# Minibinder design against a DUF4116 domain-containing protein

Target, DUF4116 domain-containing protein: MIIAAIQNEGWALEEASEELRNDKDIVLAAVKKRPSRLRYASEKLKNDKDAVLAAVKQDGYALEFASPQLQNDKDVVLAAVQQNGWALQYASSALKDNLDIVQAAVQQNGWALQYVSRELQKNEELIKLARLTRK

Starting minibinder: MSYAYKKLKALQVRIEAANESGVLAESKGAFNQMVEAIIKRFFDDIEDPKAKAQVKALAEKLRTRIANAEQ

In silico complex, binder last:
Amino acid sequence: MIIAAIQNEGWALEEASEELRNDKDIVLAAVKKRPSRLRYASEKLKNDKDAVLAAVKQDGYALEFASPQLQNDKDVVLAAVQQNGWALQYASSALKDNLDIVQAAVQQNGWALQYVSRELQKNEELIKLARLTRK
Amino acid sequence: MSYAYKKLKALQVRIEAANESGVLAESKGAFNQMVEAIIKRFFDDIEDPKAKAQVKALAEKLRTRIANAEQ
């Protein structure tokens, strides 16, 4: 059965109907296998904080596919950048100017400094931290 | 055209811009991580063999470009 195949094997959600892409259990199963499959979820589920947190904790890059609202959510973005500092590129402009978020991202990976706001890119403490944490 | 291919093409533009700004060589680590992240995230979900081969070829082209960067 196609539902079981998605749940057990993590079939590409891309092949699923719109109703299945809006099914939280189906989407969570697909994301568990590969977080980037959040890309195929309905807009409702891309705005579901629990589903998005589950994805970004496994792979911070999944923040790319979260709704704009959740890309501006401090909890979601913090979880994403703690997993992978590169995820900062998908945060809202406001959070790219947020010192707590930016410090977490640069601490995880100093290369993330390139995505920080123009003002904070000149911050000497962040530059020093980035130099120490570039992988 | 697959999503991975689109991401690699956009990254290619950034790599050329870094070369024009004179920072490609010192940014090799960053660009290598970006290439590999695209592959890790999307490659295995590509079903069409031609699309998969195109992504692989572009990734290798970018890896070579990055590796050959000089100051």
């Amino acid at each position: 059965m196609i539902i079981a195949a998605i749940q057990n094997e993590g079939w590409a959600l891309e092949e699923a109907s719109e109703e299945l892409r809006n099914d939280k259990d189906i989407v969570l199963a697909a994301v568990k296998k590969r977080p980037s499959r959040l890309r195929y979820a309905s807009e409702k589920l891309k705005n579901d904080k629990d589903a998005v947190l589950a994805a970004v904790k496994q792979d911070g890059y999944a923040l790319e596919f979260a709704s704009p609202q959740l890309q501006n959510d401090k909890d979601v973005v913090l979880a994403a950048v703690q997993q992978n500092g590169w995820a900062l590129q998908y945060a809202s402009s406001a959070l790219k100017d947020n010192l707590d978020i930016v410090q977490a991202a640069v601490q995880q990976n100093g290369w993330a400094l390139q995505y920080v706001s123009r003002e904070l890119q000149k911050n000497e403490e962040l530059i020093k931290l980035a130099r120490l944490t570039r992988k | 055209m697959s999503y991975a291919y689109k991401k690699l093409k956009a990254l290619q533009v950034r790599i050329e811009a870094a070369n024009e700004s004179g920072v490609l060589a010192e940014s090799k680590g960053a660009f290598n991580q970006m290439v590999e992240a695209i592959i890790k995230r999307f490659f295995d979900d590509i079903e069409d063999p031609k699309a998969k081969a195109q992504v692989k070829a572009l990734a290798e082209k970018l890896r070579t470009r990055i590796a050959n960067a000089e100051q």

Nothing here has been measured: every structure and every effect on binding comes from a computational prediction.

Design 1. K40S/D45E changes two residues in helix 2 of the starting binder. K40 makes a backbone hydrogen bond with target R34, and D45 forms salt bridges with target R34 and R37. The pair is predicted to destabilize the complex, so the starting design remains the current lead. S40 finds no steady partner, while E45 keeps target R37 but exchanges R34 for R39. Glutamate carries the same charge as aspartate one carbon farther out, which may explain the shift. Both mutations give up a link to target R34, and either could account for the loss.

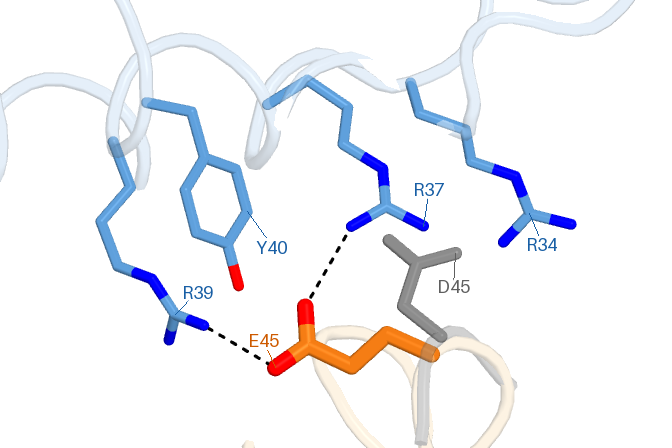
D45E near target R34, R37 and R39, with the old side chain in gray, the new one in orange and target residues in blue. In every panel, a dashed line is a polar contact in that particular model; the text counts only contacts that most of the models share.

Design 2. In Y3Q/E26W, the binder's Y3, on helix 1, lies against target R39 and F65 and hydrogen bonds to E64. Its E26, on helix 2, only grazes target W111. Predicted affinity falls sharply, and neither mutation is kept. The binder cannot be placed with confidence, so there are no new contacts to read. Glutamine can hydrogen bond but lacks tyrosine's flat ring, making lost packing a plausible cause, though the bulky tryptophan may also contribute.

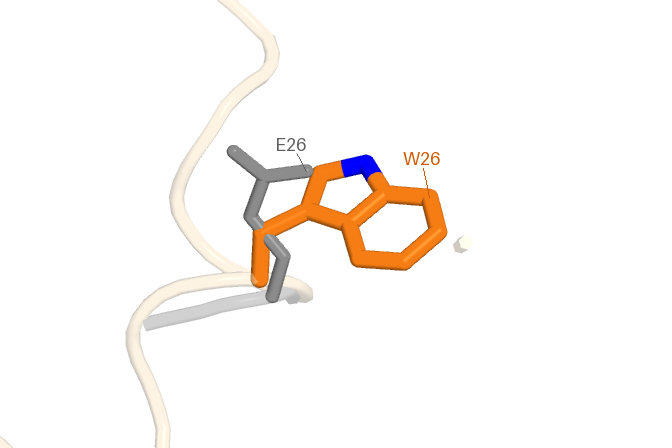
E26W, with the variant overlaid on the earlier pose and no target residue near enough to be drawn.

Design 3. R14Y/F42Y puts a tyrosine in each of the first two binder helices. R14 hydrogen bonds to target Q114 and Y115, and F42 rests on target S36 and F65. This design is predicted to bind much worse and is set aside. No reliable binding mode emerges. Tyrosine may be unable to reproduce the hydrogen bonds of a long, flexible arginine, or the hydroxyl added at position 42 may fit poorly where the ring packs.

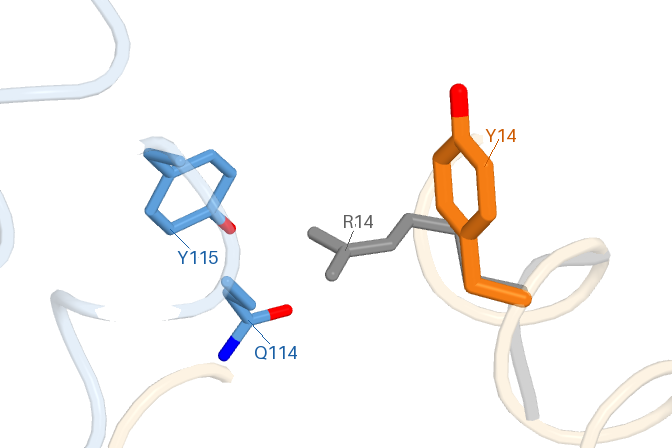
R14Y beside target Q114 and Y115, with the variant superimposed on the earlier pose.

Design 4. A30G/A37G removes two methyl groups from binder helix 2. A30 sits against target W86 and W111, and A37 against target Y61. The result is a predicted gain, and this design becomes the current lead. Both glycines are left with only faint contact to the same rings, so the contacts do not explain the improvement. Glycine usually costs a helix some stability, but here the missing bulk might let the helix settle more comfortably against the aromatic surface. The two mutations cannot be credited separately.

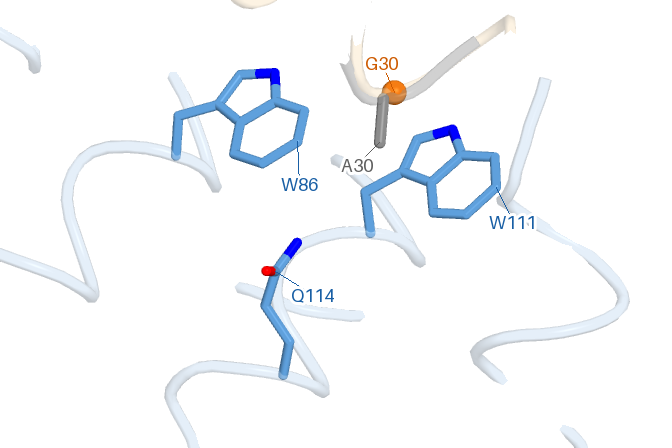
A30G with target W86, W111 and Q114.

Design 5. M34T/E47L is made on the new lead. The binder's M34, in helix 2, packs against target W86, while E47, in the loop after that helix, has no stable contact with the target. A large predicted loss follows, and the lead is unchanged. The placement of the binder becomes uncertain. Threonine is short, branches close to the backbone and suits helices less well than methionine, so it may fail to cover target W86. This design alone cannot rule out the leucine as the cause.

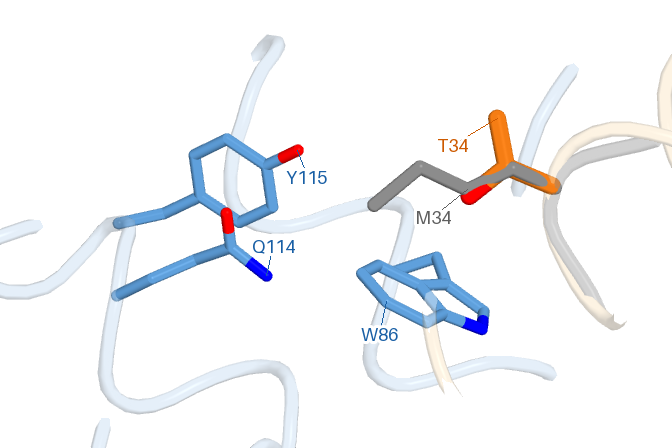
M34T near target W86, Q114 and Y115.

Design 6. M34S/K40R again replaces the binder methionine that lies on target W86, this time together with K40, which has a backbone hydrogen bond to target R34. The mutations are predicted to destabilize the complex severely and are dropped. Again the model gives no trustworthy arrangement of the two chains. Lysine to arginine preserves the charge, whereas serine removes most of the methionine side chain. Together with design 5, this suggests that position 34 needs some length.

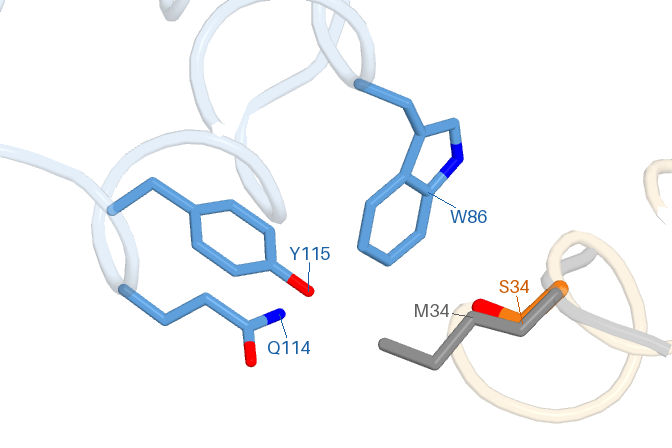
M34S and the nearby target residues W86, Q114 and Y115.

Design 7. K7R/E47A alters binder K7, which forms a salt bridge from helix 1 to target E64, and the loop residue E47, which has no lasting partner. Predicted affinity falls, so design 4 stays the current lead. R7 keeps the salt bridge and adds a hydrogen bond to target Y90, and A47 packs against target W11. These contacts look favorable and leave the loss unexplained. An added contact does not guarantee a better prediction for the whole complex.

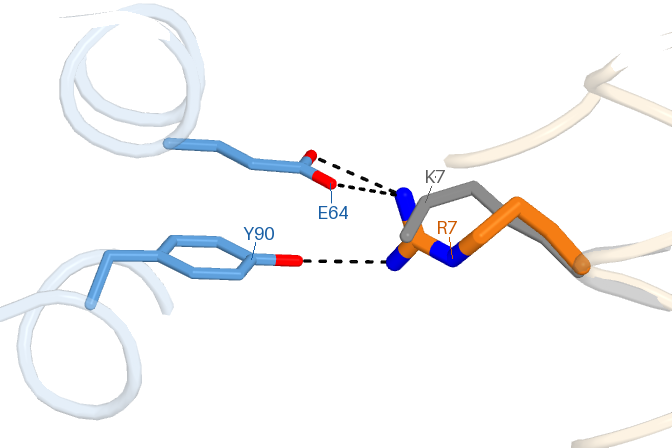
K7R with target E64 and Y90.

Design 8. M34Q/E47L changes the same binder positions as design 5: the methionine against target W86 and the unengaged loop glutamate. The design is predicted to bind better and takes over as the current lead. Q34 still packs on target W86, and L47 now lies against target W11, a natural partner for a hydrophobic side chain. Designs 5 and 8 differ only at position 34, so glutamine is clearly favored over threonine there. It is nearly as long as methionine, and reach probably matters more than being nonpolar. Whether Q34, L47 or both provide the gain over design 4 remains open.

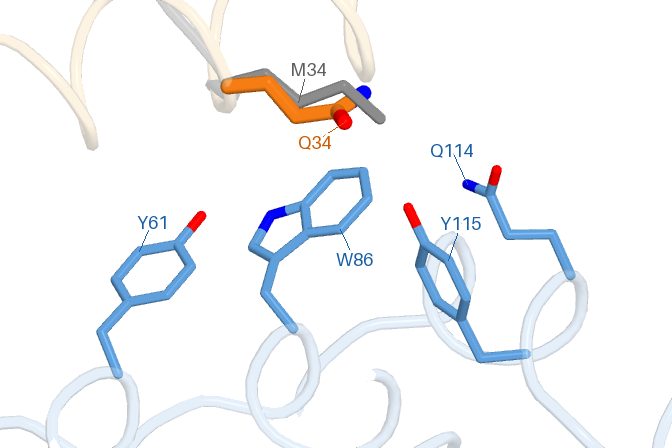
M34Q among target Y61, W86, Q114 and Y115.

Design 9. Y3R/K7R places two arginines on binder helix 1. In the current lead, Y3 packs against target R39, E64 and F65 and hydrogen bonds to E64, which also pairs with binder K7. The predicted loss is large, and both mutations are discarded. The model cannot settle on a bound position. R7 was compatible with a defined complex in design 7, so suspicion falls mainly on R3, which removes the ring and brings a positive charge near target R39.

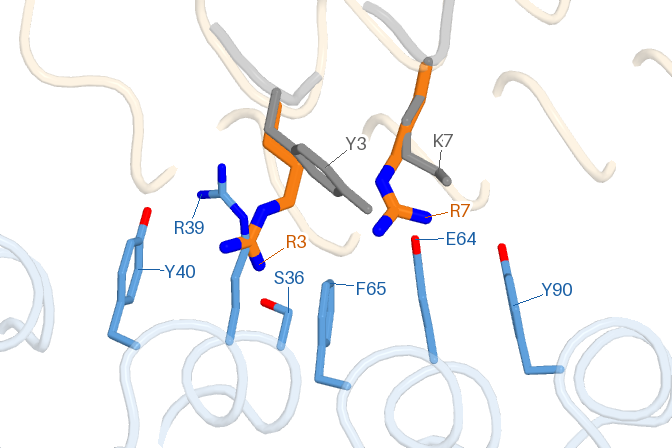
Y3R/K7R laid over the earlier pose, with target residues including R39, E64, F65 and Y90.

Design 10. S27Q/K40R lengthens two side chains on binder helix 2. S27 just brushes target W111, and K40 has no steady target contact in the current lead. The combination is predicted to stabilize the complex and is carried forward as the new lead. Q27 packs against target W111, while R40 makes a backbone hydrogen bond with target R34 and a salt bridge with D59. Each longer side chain seems to reach a partner that the shorter one missed, though their shares of the gain are unknown. The result also points to serine as the likelier problem in design 6.

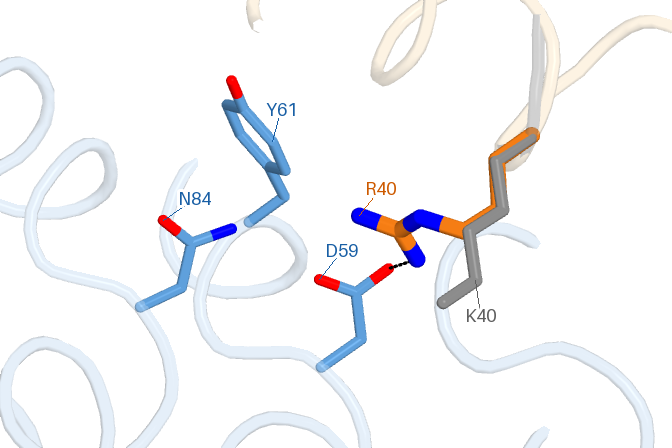
K40R with target D59, Y61 and N84.

Design 11. R41K/D44E makes two charge-preserving swaps in binder helix 2. R41 has a backbone hydrogen bond with target S36, hydrogen bonds to the backbone of Y61, packs on that tyrosine and forms a salt bridge with E64. Binder D44 pairs with target R34. Predicted affinity drops steeply, and the lead stays as it is. No dependable pose is found. Charge alone appears insufficient: lysine lacks arginine's flat group of hydrogen bond donors, and glutamate may overshoot the position that aspartate occupies.

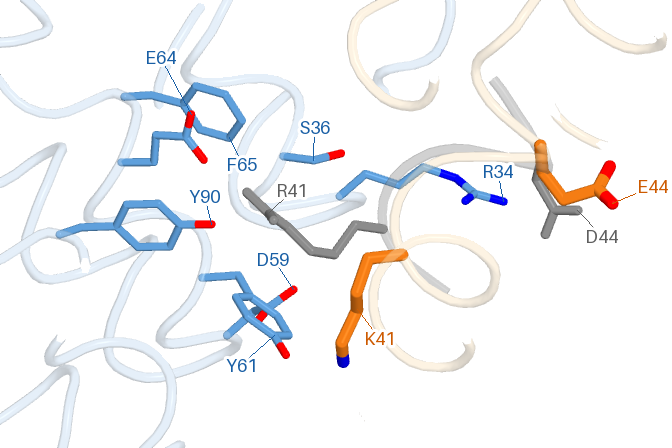
R41K/D44E with target residues including R34, S36, D59, Y61 and E64.

Design 12. Y3R/D45Y replaces the binder tyrosine that lies across target R39, E64 and F65, and the aspartate that bridges target R34 and R37. Binding is predicted to be far worse, so neither mutation is adopted. How the chains would meet is left unresolved. Both changes are plausibly costly on this basic stretch of the target, since one adds a positive charge in place of a ring and the other removes a complementary negative charge.

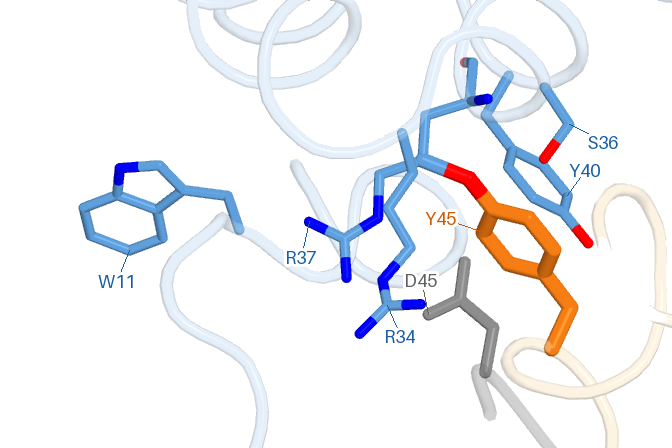
D45Y near target W11, R34, S36 and R37.

Design 13. In K7Y/G30W, binder K7 starts out paired with target E64, and G30 is in light contact with target W86 and W111. The design brings a large predicted loss and is not kept. It yields no well-defined complex. Tyrosine cannot form the salt bridge, and tryptophan may crowd the target's own tryptophans. Crowding would agree with design 4, where a smaller residue at position 30 was part of a gain.

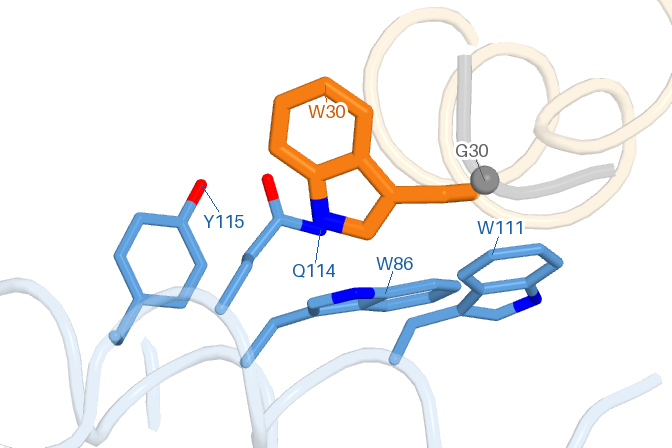
G30W beside target W86, W111, Q114 and Y115.

Design 14. Y3E/E26H changes binder Y3, with its packing on target R39, E64 and F65 and its hydrogen bond to E64, and binder E26, at the edge of target W111. This pair is predicted to destabilize the complex greatly, leaving design 10 as the current lead. The binder's position is again too uncertain to interpret. Glutamate might attract target R39, but it could also repel E64. With neutral, positive and negative replacements at position 3 all appearing in large losses, the missing ring is the simplest shared explanation.

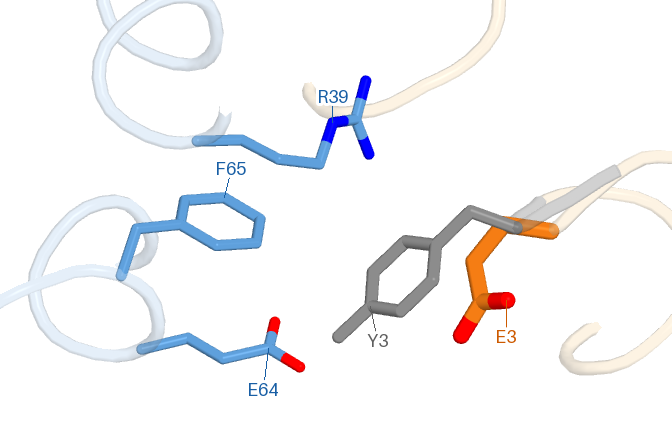
Y3E with target R39, E64 and F65.

Design 15. K7R/D45E combines two mutations seen separately before. Binder K7 forms a salt bridge with target E64, and D45 does so with target R34 and R37. Predicted affinity falls a long way, and the lead is retained. R7 again holds target E64 and hydrogen bonds to Y90, and E45 again trades target R34 for R39. Binder Y3 also stops packing against E64. The larger side chains may disturb the fit around that tyrosine, although the contact changes seem modest for so large a loss.

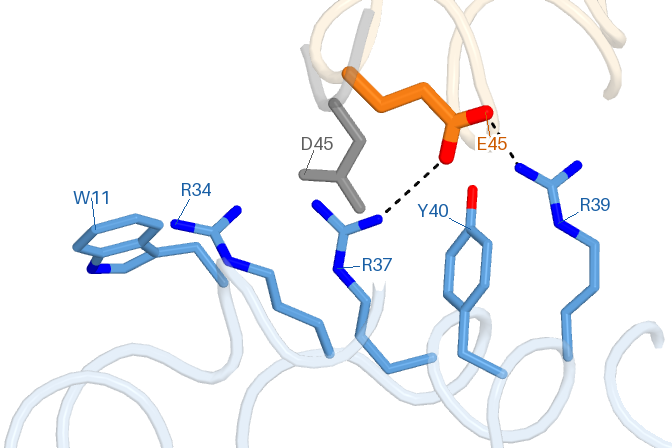
D45E with target residues including R34, R37 and R39.

Design 16. K7Y/Q27N replaces the binder lysine paired with target E64 and shortens the glutamine lying on target W111. The variant is predicted to bind much worse and is passed over. Y7 packs against and hydrogen bonds to target E64, while binder Y3 loses both of those interactions. N27 still packs on target W111, and binder F42 gains contact with target R39. The likely cost is at E64, where the new tyrosine gives up a salt bridge and appears to displace Y3, though a contribution from N27 cannot be excluded.

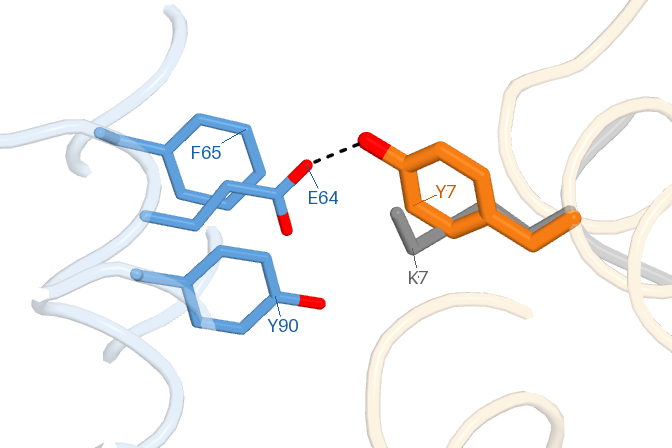
K7Y next to target E64, F65 and Y90.

Design 17. Y3V/L47F shrinks the binder residue that covers target R39, E64 and F65 and enlarges the loop residue resting on target W11. The outcome is a large predicted loss, and the lead does not change. V3 only skims target R39, and F47 makes no steady contact. Binder F42 picks up packing on target R39, apparently too little to compensate. Valine is probably too short to stand in for tyrosine and cannot supply its hydrogen bond, while phenylalanine may be too large or rigid to sit as leucine does.

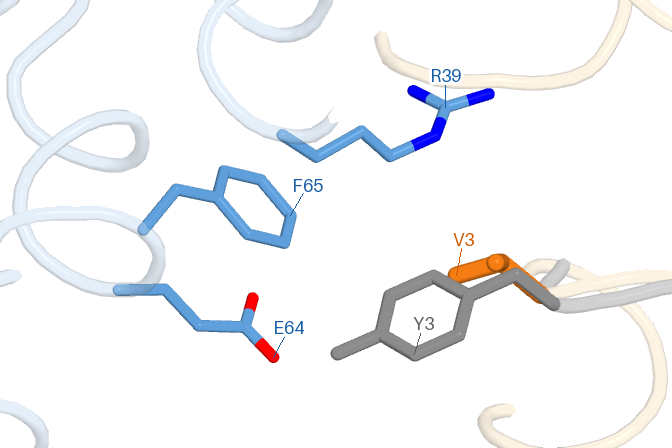
Y3V with target R39, E64 and F65.

The best design overall is design 10, which carries S27Q/A30G/M34Q/A37G/K40R/E47L. It is predicted to bind far better than the starting minibinder, with a confidently modelled interface.

Final sequence: MSYAYKKLKALQVRIEAANESGVLAEQKGGFNQQVEGIIRRFFDDILDPKAKAQVKALAEKLRTRIANAEQ

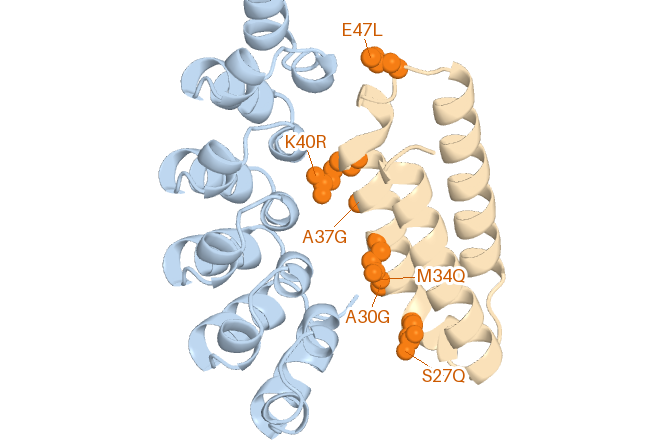
The final complex, with the target in pale blue, the binder in pale orange and the side chains that differ from the start as orange spheres.

The predictions favor a binder that engages both the target's exposed aromatic rings and its charged residues. Because mutations were always made in pairs, most preferences at single positions are inferences. On binder helix 1, they favor tyrosine at position 3 to cover target R39, E64 and F65, lysine at 7 to pair with E64, and arginine at 14 to hydrogen bond with Q114.

Along binder helix 2, the favored pattern against target W111, W86 and Y61 is glycine at 30 and 37 with longer side chains around them. Q27 lies on target W111, Q34 lies on W86, and Q33 packs on W86 while hydrogen bonding to it and to N109. Farther along, binder R40 pairs with target D59, R41 ties together target S36, Y61 and E64, and F42 packs on target S36 and F65. Short acidic side chains at binder positions 44 and 45 suit target R34 and R37, and leucine at loop position 47 suits target W11.

The predictions argue against removing the binder's ring at position 3, placing a larger residue at 7, adding bulk at 30 or shortening the side chain at 34. They also discourage treating lysine and arginine, or aspartate and glutamate, as interchangeable at positions 7, 41, 44 and 45, where length and shape appear to matter along with charge.